# Designing a minibinder against a cyanobacterial CheW-like protein

The target is a CheW-like domain-containing protein from Cyanophyceae.

Target sequence: MLSNQKKEETLKFLIFAMGNLNLAVGIDSVIRIIPLPKIHRSGDKLLGIATYEEREVLVIDLYKRIYGTETNITKGFLLILSGKNSLYGITIAALPNVQDVPVQSLQPVPSEYRDRDTLGISSHMMHVSIKKSDPQTVFLLDTELLLKMAS

Starting binder: QLLRRFKGAPNRRGRRIALRQMRKSTYARLREILSLLIEAAGDEETREEYRETLRDYEEEEAEEEREEEEEEREQ

Here is the predicted structure of the unmutated complex.
Amino acid sequence: MLSNQKKEETLKFLIFAMGNLNLAVGIDSVIRIIPLPKIHRSGDKLLGIATYEEREVLVIDLYKRIYGTETNITKGFLLILSGKNSLYGITIAALPNVQDVPVQSLQPVPSEYRDRDTLGISSHMMHVSIKKSDPQTVFLLDTELLLKMAS
Amino acid sequence: QLLRRFKGAPNRRGRRIALRQMRKSTYARLREILSLLIEAAGDEETREEYRETLRDYEEEEAEEEREEEEEEREQ
């Protein structure tokens, strides 16, 4: 039986674990993934600086932002992302997945939930079957919200 | 940012060209990212999964290019 149909529009994401959460960034924002480099951290350790190809990368400890506790990630990766005018880095413990997600599955994060928990750094949420698993909730990071957090 | 480039195109032909350029940029980025993941993978099973994903996207890109070429010939 032939279907002549509508192709479902999709977007491509890099999806990675952060504690018990799954987070995503758009593929076009990813610059590089490298083994965890030396990071010169601020006194509160939420922010730090690393160097990539002679450029300064602002490193954000998302685990500490989300869970409020120090992380002992000494082995892992730095996910380097492009912002408007600068490079940002997120420390991650395990390598991510690359996956297509239907546009219809993206739902804006409700505004009444943005102040309660980890939703303050995410613009959307979606339900994704990662590696053919049952669908799980994935939060799409927003670089502008990350900037607000860093300031 | 891709939406700004698409919306900024001056006409239907310009919008179509901009969309094609956005798609080519996306596949180039996917190739770069998956190559980095293959290099970073710690075991052969994970590395092969990334290679399969890369091959799938390369096939997807080729199919879309053929479809675009057919549309251009038809009008």
């Amino acid at each position: 039986m032939l279907s002549n149909q509508k192709k479902e529009e999709t977007l491509k994401f890099l999806i990675f674990a952060m504690g018990n959460l799954n987070l995503a960034v758009g593929i076009d924002s990813v610059i590089r993934i490298i083994p965890l480099p030396k990071i010169h951290r601020s006194g509160d350790k939420l922010l730090g600086i690393a160097t990539y190809e002679e450029r300064e990368v602002l490193v954000i400890d998302l685990y500490k932002r989300i869970y409020g506790t120090e992380t002992n990630i000494t082995k892992g990766f730095l996910l380097i992302l492009s912002g408007k005018n600068s490079l940002y880095g997120i420390t991650i413990a395990a390598l991510p997945n690359v996956q297509d997600v239907p546009v219809q599955s993206l739902q804006p994060v409700p505004s009444e939930y943005r102040d309660r928990d980890t939703l303050g750094i995410s613009s959307h949420m979606m339900h994704v079957s990662i590696k053919k698993s049952d669908p799980q909730t994935v939060f799409l990071l927003d670089t502008e919200l990350l900037l607000k957090m860093a300031s | 940012q891709l939406l700004r480039r698409f919306k900024g195109a001056p006409n239907r032909r310009g919008r179509r060209i901009a969309l094609r350029q956005m798609r080519k940029s996306t596949y180039a980025r996917l190739r770069e990212i998956l190559s980095l993941l293959i290099e970073a993978a710690g075991d052969e099973e994970t590395r092969e999964e990334y290679r399969e994903t890369l091959r799938d996207y390369e096939e997807e890109e080729a199919e879309e290019e053929r479809e675009e070429e057919e549309e251009e010939r038809e009008q």

All structures and binding effects here are computed predictions, not laboratory measurements.

Candidate 1. Leu2, in the binder's first helix, has no steady target contact. What does Leu2Ile do to binding? Prediction: nothing. Isoleucine finds no lasting partner either, and the starting design remains the current lead.

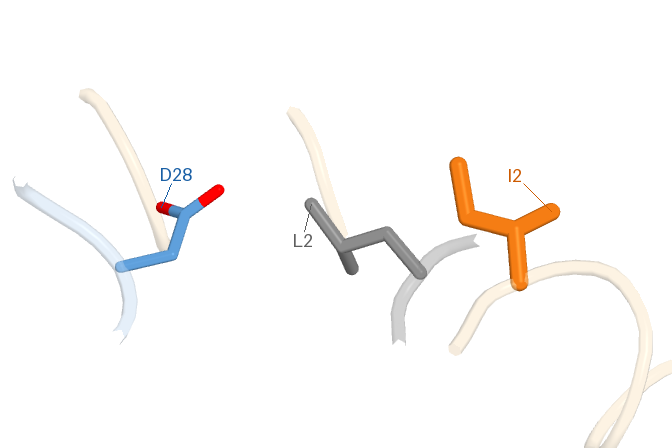
Leu2Ile beside target Asp28, with the old side chain gray, the new one orange and target residues blue. Dashes in these pictures mark polar contacts in a single prediction; only those that persist from model to model count as bonds in the text.

Candidate 2. In the binder's second helix, Thr26 grazes target Lys12 and Asp28, while Ala40 rests on target Leu95. Would Thr26Gln/Ala40Leu strengthen the grip? Prediction: yes, it strengthens binding. The pose shifts, and Gln26 packs against target Lys12 and Ile27, hydrogen-bonding to the former's backbone. Leu40 spreads across target Ile33, Pro35, Phe77 and Leu95, a greasy patch that alanine is probably too small to cover. Either substitution could be responsible, and both enter the current lead.

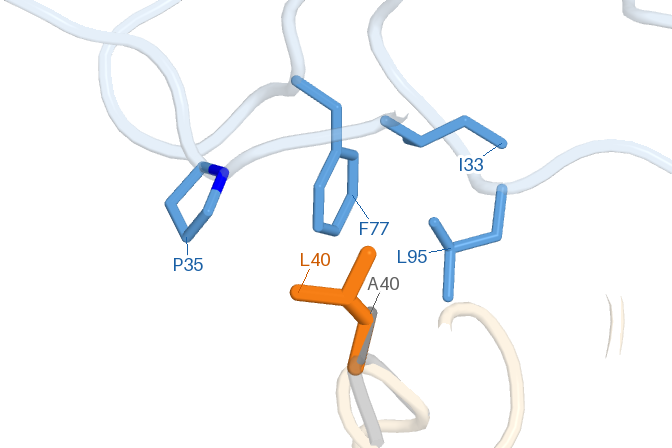
Ala40Leu with target Ile33, Pro35, Phe77 and Leu95.

Candidate 3. Binder Leu3 brushes the target, Leu36 lies against target Arg32, Leu37 covers target Ile33, Leu95 and Pro96, and Leu40 fills the neighboring patch. Does Leu3Arg/Leu36Glu/Leu37Arg/Leu40Phe make the binder stickier? Prediction: no, less sticky. In a shifted pose, Glu36 forms a salt bridge with target Arg32, but Arg37 trades its packing for a backbone hydrogen bond and Phe40 loses steady contact. The lost hydrophobic cover probably outweighs the polar gains.

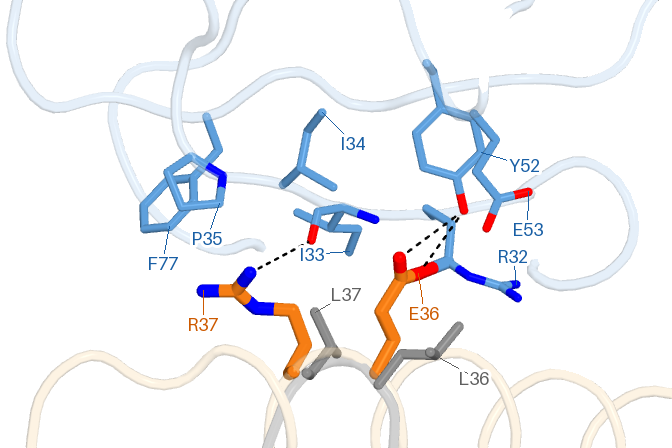
Leu37Arg and Leu36Glu, with the old binder laid onto the new pose, near target Arg32, Ile33, Tyr52 and Glu53.

Candidate 4. Binder Leu30 sits against target Lys12, Ile27 and Val98, and Leu37 against target Ile33, Leu95 and Pro96. Does Leu30Trp/Leu37Lys bind less well than the current lead? Prediction: yes, far less well. The model cannot place this binder with confidence, leaving no contacts to interpret. Tryptophan's bulk and lysine's charge on a nonpolar surface are both plausible causes.

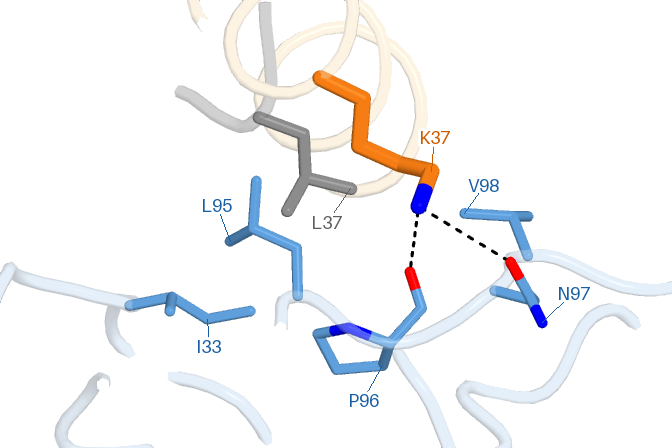
Leu37Lys with target Ile33, Leu95, Pro96, Asn97 and Val98.

Candidate 5. The binder's own Ile33 contacts target Ile27 and Val30. Does Ile33Leu show enhanced affinity? Prediction: no, comparable. Leucine keeps both partners, suggesting that either branching pattern fits, though a few contacts fade elsewhere. The current lead stays.

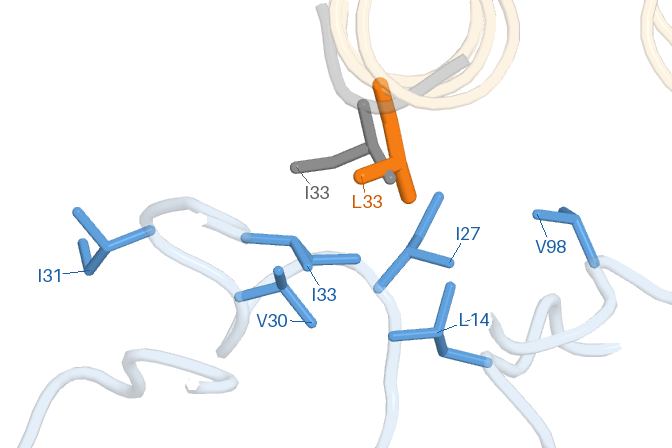
Binder Ile33Leu among target Leu14, Ile27, Val30, Ile31, Ile33 and Val98.

Candidate 6. In the current lead, binder Leu2 just reaches target Asp28. What is the verdict on Leu2Ile here? Prediction: improvement. Ile2 packs on target Leu11 and Phe13, and is carried forward. This substitution was neutral in the starting design, so the pose shift in candidate 2 may have brought those hydrophobic partners within reach.

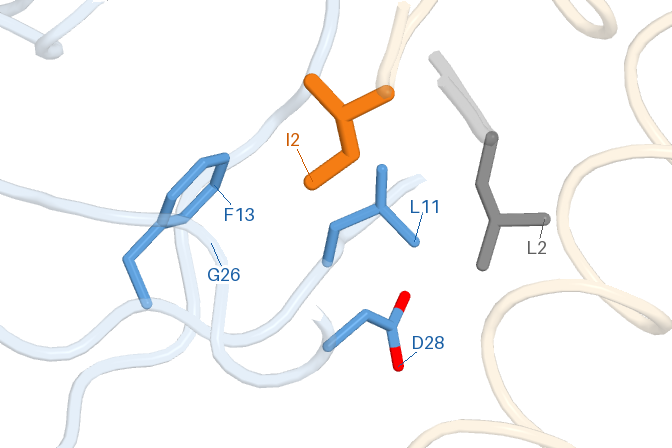
Leu2Ile with target Leu11, Phe13, Gly26 and Asp28.

Candidate 7. Binder Met22 touches target Leu11, and Leu36 touches target Arg32. In the third helix, Tyr50 hydrogen-bonds to the backbone of target Pro96, and Tyr57 to target Asp100. Would Met22Asn/Leu36His/Tyr50Gln/Tyr57Phe tighten the hold? Prediction: no, it weakens it. The pose moves and His36 bonds to target Arg32, but Asn22 disengages and Gln50 makes only glancing contact. Phe57 still packs but lacks a hydroxyl. Losing both tyrosine hydrogen bonds may be the main cost.

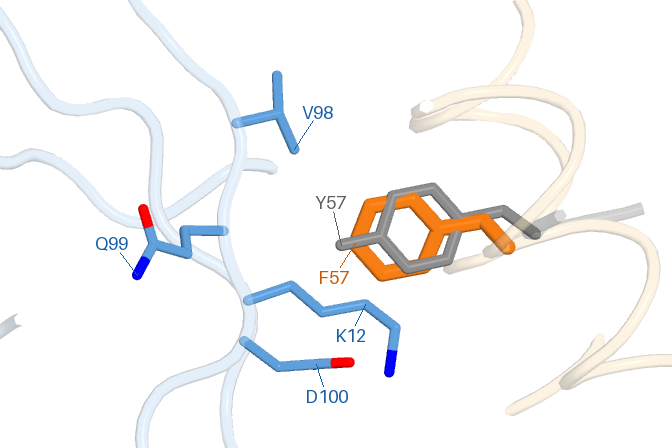
Tyr57Phe with target Lys12, Val98, Gln99 and Asp100.

Candidate 8. Binder Arg16 skims target Glu8 and Glu9, and Leu19 contacts target Glu9, Leu11 and Val103. Gln26 bonds to the backbone of target Lys12, while Leu37 occupies its hydrophobic patch. Is Arg16Leu/Leu19Val/Gln26His/Leu37Phe stickier? Prediction: no, much less sticky. Val19 keeps only target Glu9, and His26 switches its hydrogen bond to target Asp28. Phe37 adds target Leu14 to its partners, yet contacts elsewhere disappear. The ring may crowd the interface, but no single cause is isolated.

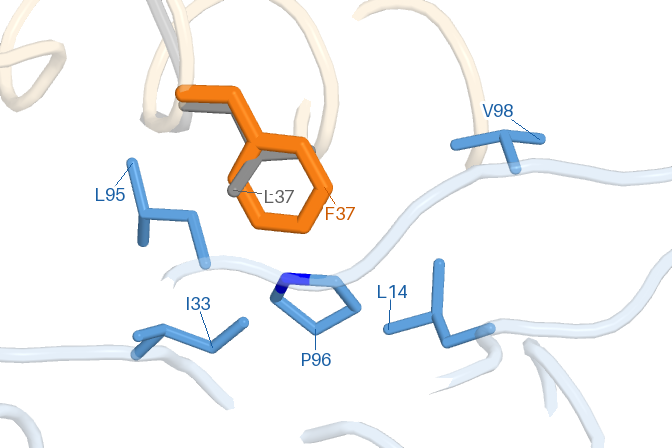
Leu37Phe with target Leu14, Ile33, Leu95, Pro96 and Val98.

Candidate 9. Binder Gln1 and Glu49 lightly touch target Thr143 and Lys131 respectively, while Phe6 rests on target Val103 and Leu34 on target Val98. Does Gln1Met/Phe6Leu/Leu34Val/Glu49Gln bind less well? Prediction: no, about as well. Leu6 keeps its partner, and the other three only graze the target. These side chains appear to contribute little, and the current lead is unchanged.

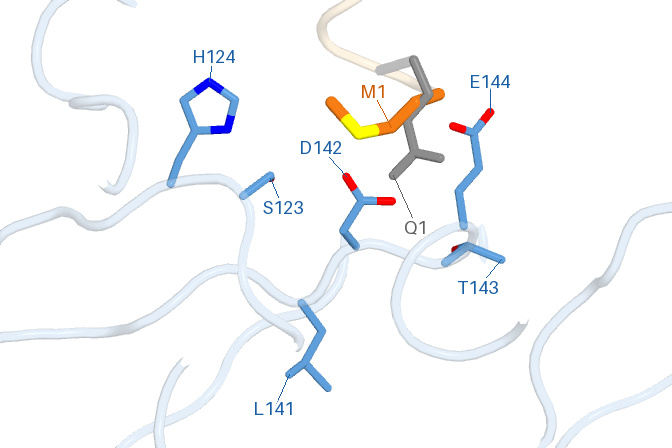
Gln1Met near target Ser123, His124, Leu141, Asp142, Thr143 and Glu144.

Candidate 10. Binder Leu19 leans on target Glu9, Leu11 and Val103, and Leu34 on target Val98. Does Leu19Ser/Leu34Asn enhance affinity over the current lead? Prediction: no, it is comparable. The pose shifts, Ser19 loses contact and Asn34 hardly reaches its partner. Neither leucine seems essential, but the substitutions are not kept.

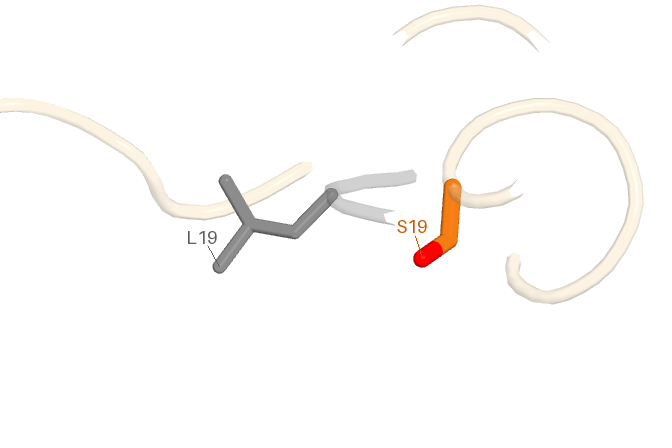
Leu19Ser, with the old binder laid onto the new pose and no target residue close enough to draw.

Candidate 11. Binder Lys7 hydrogen-bonds to target His124, and Arg23 bonds to target Lys7, Thr10 and Asp100. Arg29 bonds to the backbone of target Val30, and Leu34 contacts target Val98. How much does Lys7Leu/Arg23Glu/Arg29Met/Leu34Ala change binding? Prediction: negligibly. Glu23 and Ala34 disengage, while Leu7 and Met29 pack without hydrogen bonds. The pose shifts, and new contacts from the binder's N-terminus may compensate. The current lead stands.

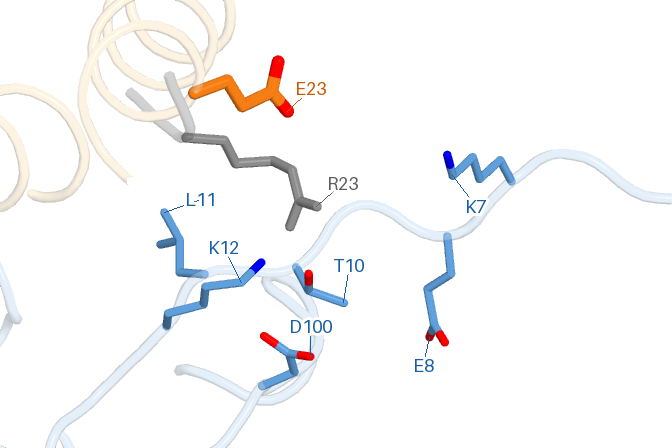
Arg23Glu with target Lys7, Glu8, Thr10, Leu11, Lys12 and Asp100.

Candidate 12. Binder Lys7 and Tyr57 hydrogen-bond to target His124 and Asp100 respectively, while Ala41 brushes target Leu95 and Glu49 brushes target Lys131. Would Lys7His/Ala41Trp/Glu49Trp/Tyr57Phe strengthen the grip? Prediction: no, it weakens it greatly. No reliable binding pose emerges, so contacts cannot explain the result. Two bulky tryptophans and the missing tyrosine hydroxyl are possible culprits.

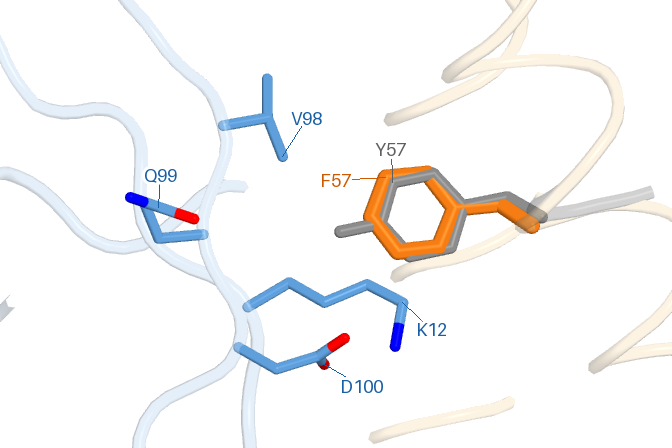
Tyr57Phe beside target Lys12, Val98, Gln99 and Asp100.

Candidate 13. Binder Leu19 meets target Glu9, Leu11 and Val103, and Leu36 lies along target Arg32. Does Leu19Ala/Leu36Phe make the binder stickier? Prediction: no, about equally sticky. The pose shifts and Ala19 lets go, while Phe36 keeps the arginine contact. Position 19 again looks dispensable, and the current lead stays.

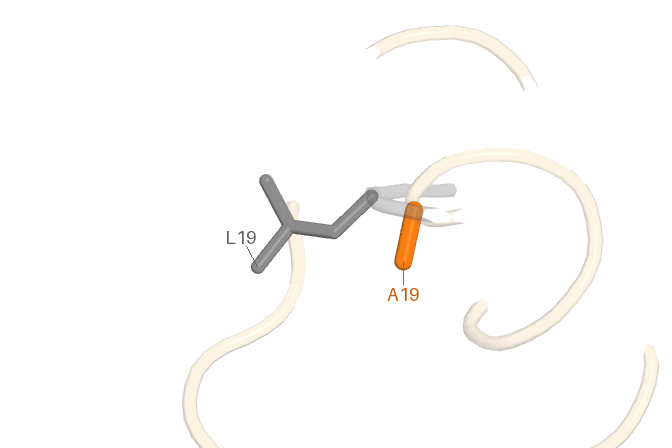
Leu19Ala, with the old binder overlaid on the new pose and no target residue near enough to show.

Candidate 14. Binder Met22 packs against target Leu11, while Glu67 hydrogen-bonds to target Asn4 and sits near the like-charged target Glu8. Does Met22Ile/Glu67Gln bind less well? Prediction: no, about as well. Ile22 preserves the packing, and Gln67 has no steady partner. Losing a bond and relieving a repulsion may cancel out. Neither substitution is kept.

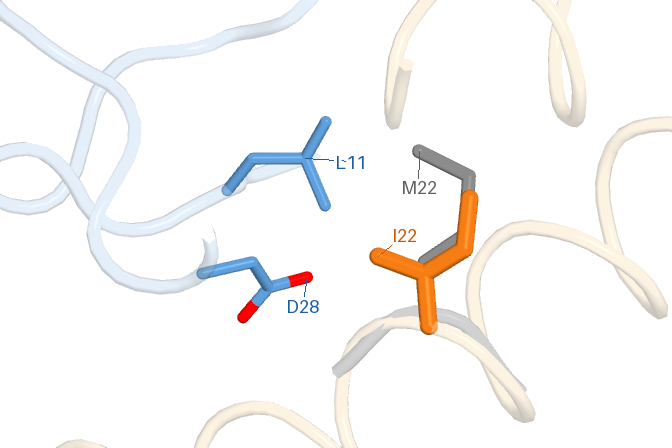
Met22Ile with target Leu11 and Asp28.

Candidate 15. Binder Lys7 bonds to target His124, Leu19 contacts target Glu9, Leu11 and Val103, and Tyr27 rests on target Lys12. Tyr50 covers target Leu95 and bonds to the backbone of target Pro96. Does Lys7Val/Leu19Val/Tyr27Phe/Tyr50Met show enhanced affinity? Prediction: no, sharply diminished. Val7 and Phe27 lose contact, Val19 nearly does, and Met50 packs without the hydrogen bond. Since positions 7 and 19 tolerated other substitutions, the tyrosines are likelier suspects, although valine's poor fit in helices could also matter.

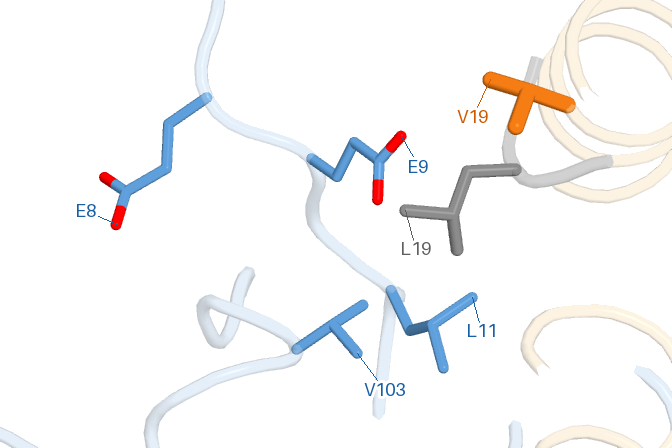
Leu19Val with target Glu8, Glu9, Leu11 and Val103.

Candidate 16. Binder Met22, Leu34 and Leu36 touch target Leu11, Val98 and Arg32 respectively, while Glu32 has no steady partner. What does Met22His/Glu32Ile/Leu34Tyr/Leu36Asp do to binding? Prediction: improvement. Tyr34 still packs on target Val98 and adds hydrogen bonds to its backbone and to target Asn97. Asp36 forms a salt bridge with target Arg32 and bonds to the backbone of target Ile33. His22 and Ile32 only skim the surface, so the new polar bonds are the likeliest explanation, though none is tested alone. All four join the current lead.

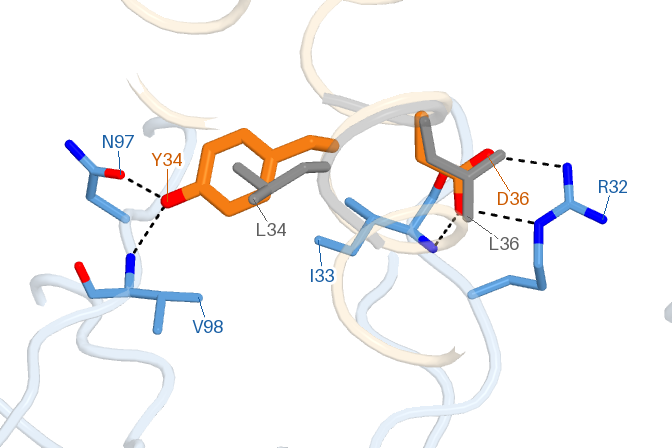
Leu36Asp and Leu34Tyr with target Arg32, Ile33, Asn97 and Val98.

Candidate 17. Binder Gln1 now hydrogen-bonds to target Thr143, and Leu37 still covers target Ile33, Leu95 and Pro96. Would Gln1His/Leu37Val strengthen the grip? Prediction: no, binding stays roughly where it was. His1 disengages and Val37 keeps only the proline, while binder Ile33 picks up target Val98. A smaller aliphatic side chain seems acceptable at 37, but the current lead holds.

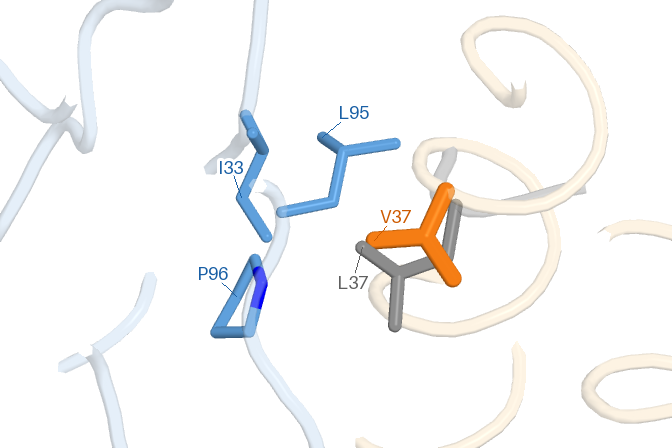
Leu37Val with target Ile33, Leu95 and Pro96.

Candidate 18. Binder Leu30 nestles among target Lys12, Ile27 and Val98. Does Leu30Tyr make the binder stickier? Prediction: no, less sticky. Tyr30 retains only the lysine contact, and binder Tyr57 loses its hydrogen bond to target Asp100. Together with the tryptophan in candidate 4, this suggests that large rings fit poorly here.

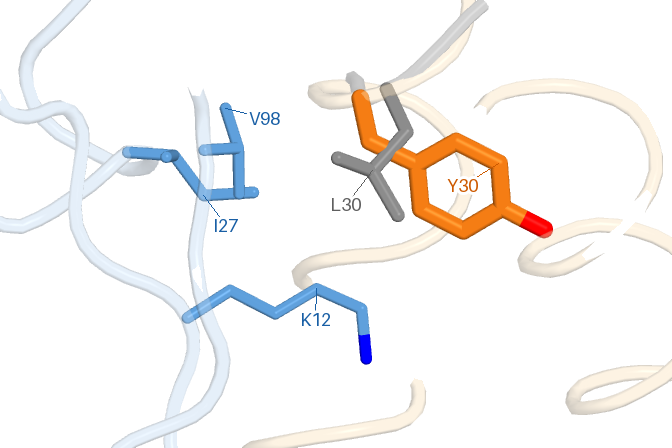
Leu30Tyr with target Lys12, Ile27 and Val98.

The best design overall is candidate 16, carrying Leu2Ile/Met22His/Thr26Gln/Glu32Ile/Leu34Tyr/Leu36Asp/Ala40Leu. It is predicted to bind far better than the starting design, with a confidently modelled interface.

Final binder: QILRRFKGAPNRRGRRIALRQHRKSQYARLRIIYSDLIELAGDEETREEYRETLRDYEEEEAEEEREEEEEEREQ

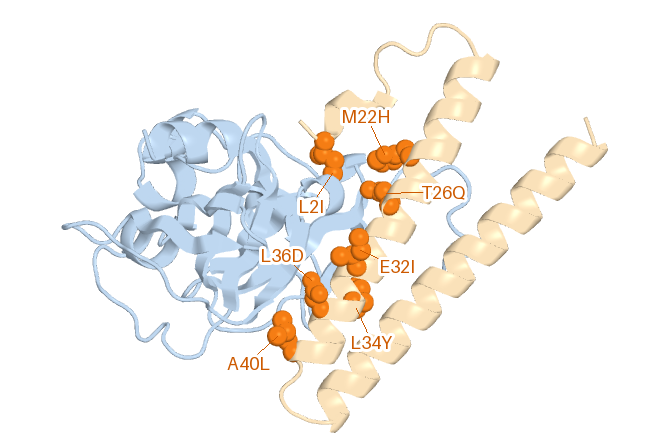
The whole final complex, with the target pale blue, the binder pale orange and side chains that differ from the start as orange spheres.

For this target, the predictions favor an aliphatic stripe along the binder's second helix. Leu30 and either isoleucine or leucine at 33 cover the area around target Ile27. Leucine or valine at 37 meets target Pro96, and Leu40 reaches target Pro35, Phe77 and Leu95. In the first helix, Ile2 helps once the pose brings it to target Phe13.

Around that stripe, the predictions favor well-placed polar groups: Tyr34 for target Asn97 and Val98, Asp36 for target Arg32, Tyr50 for the backbone of target Pro96 and Tyr57 for target Asp100. Gln26, against target Ile27, is also worth keeping. Positions 1, 19 and 22 look more forgiving.

The clearest thing to avoid is a large aromatic at 30. Positive charge at 37, phenylalanine at 37 or 40, valine at 19 and replacement of Tyr50 or Tyr57 also appear only in candidates predicted to bind worse, though always alongside other substitutions.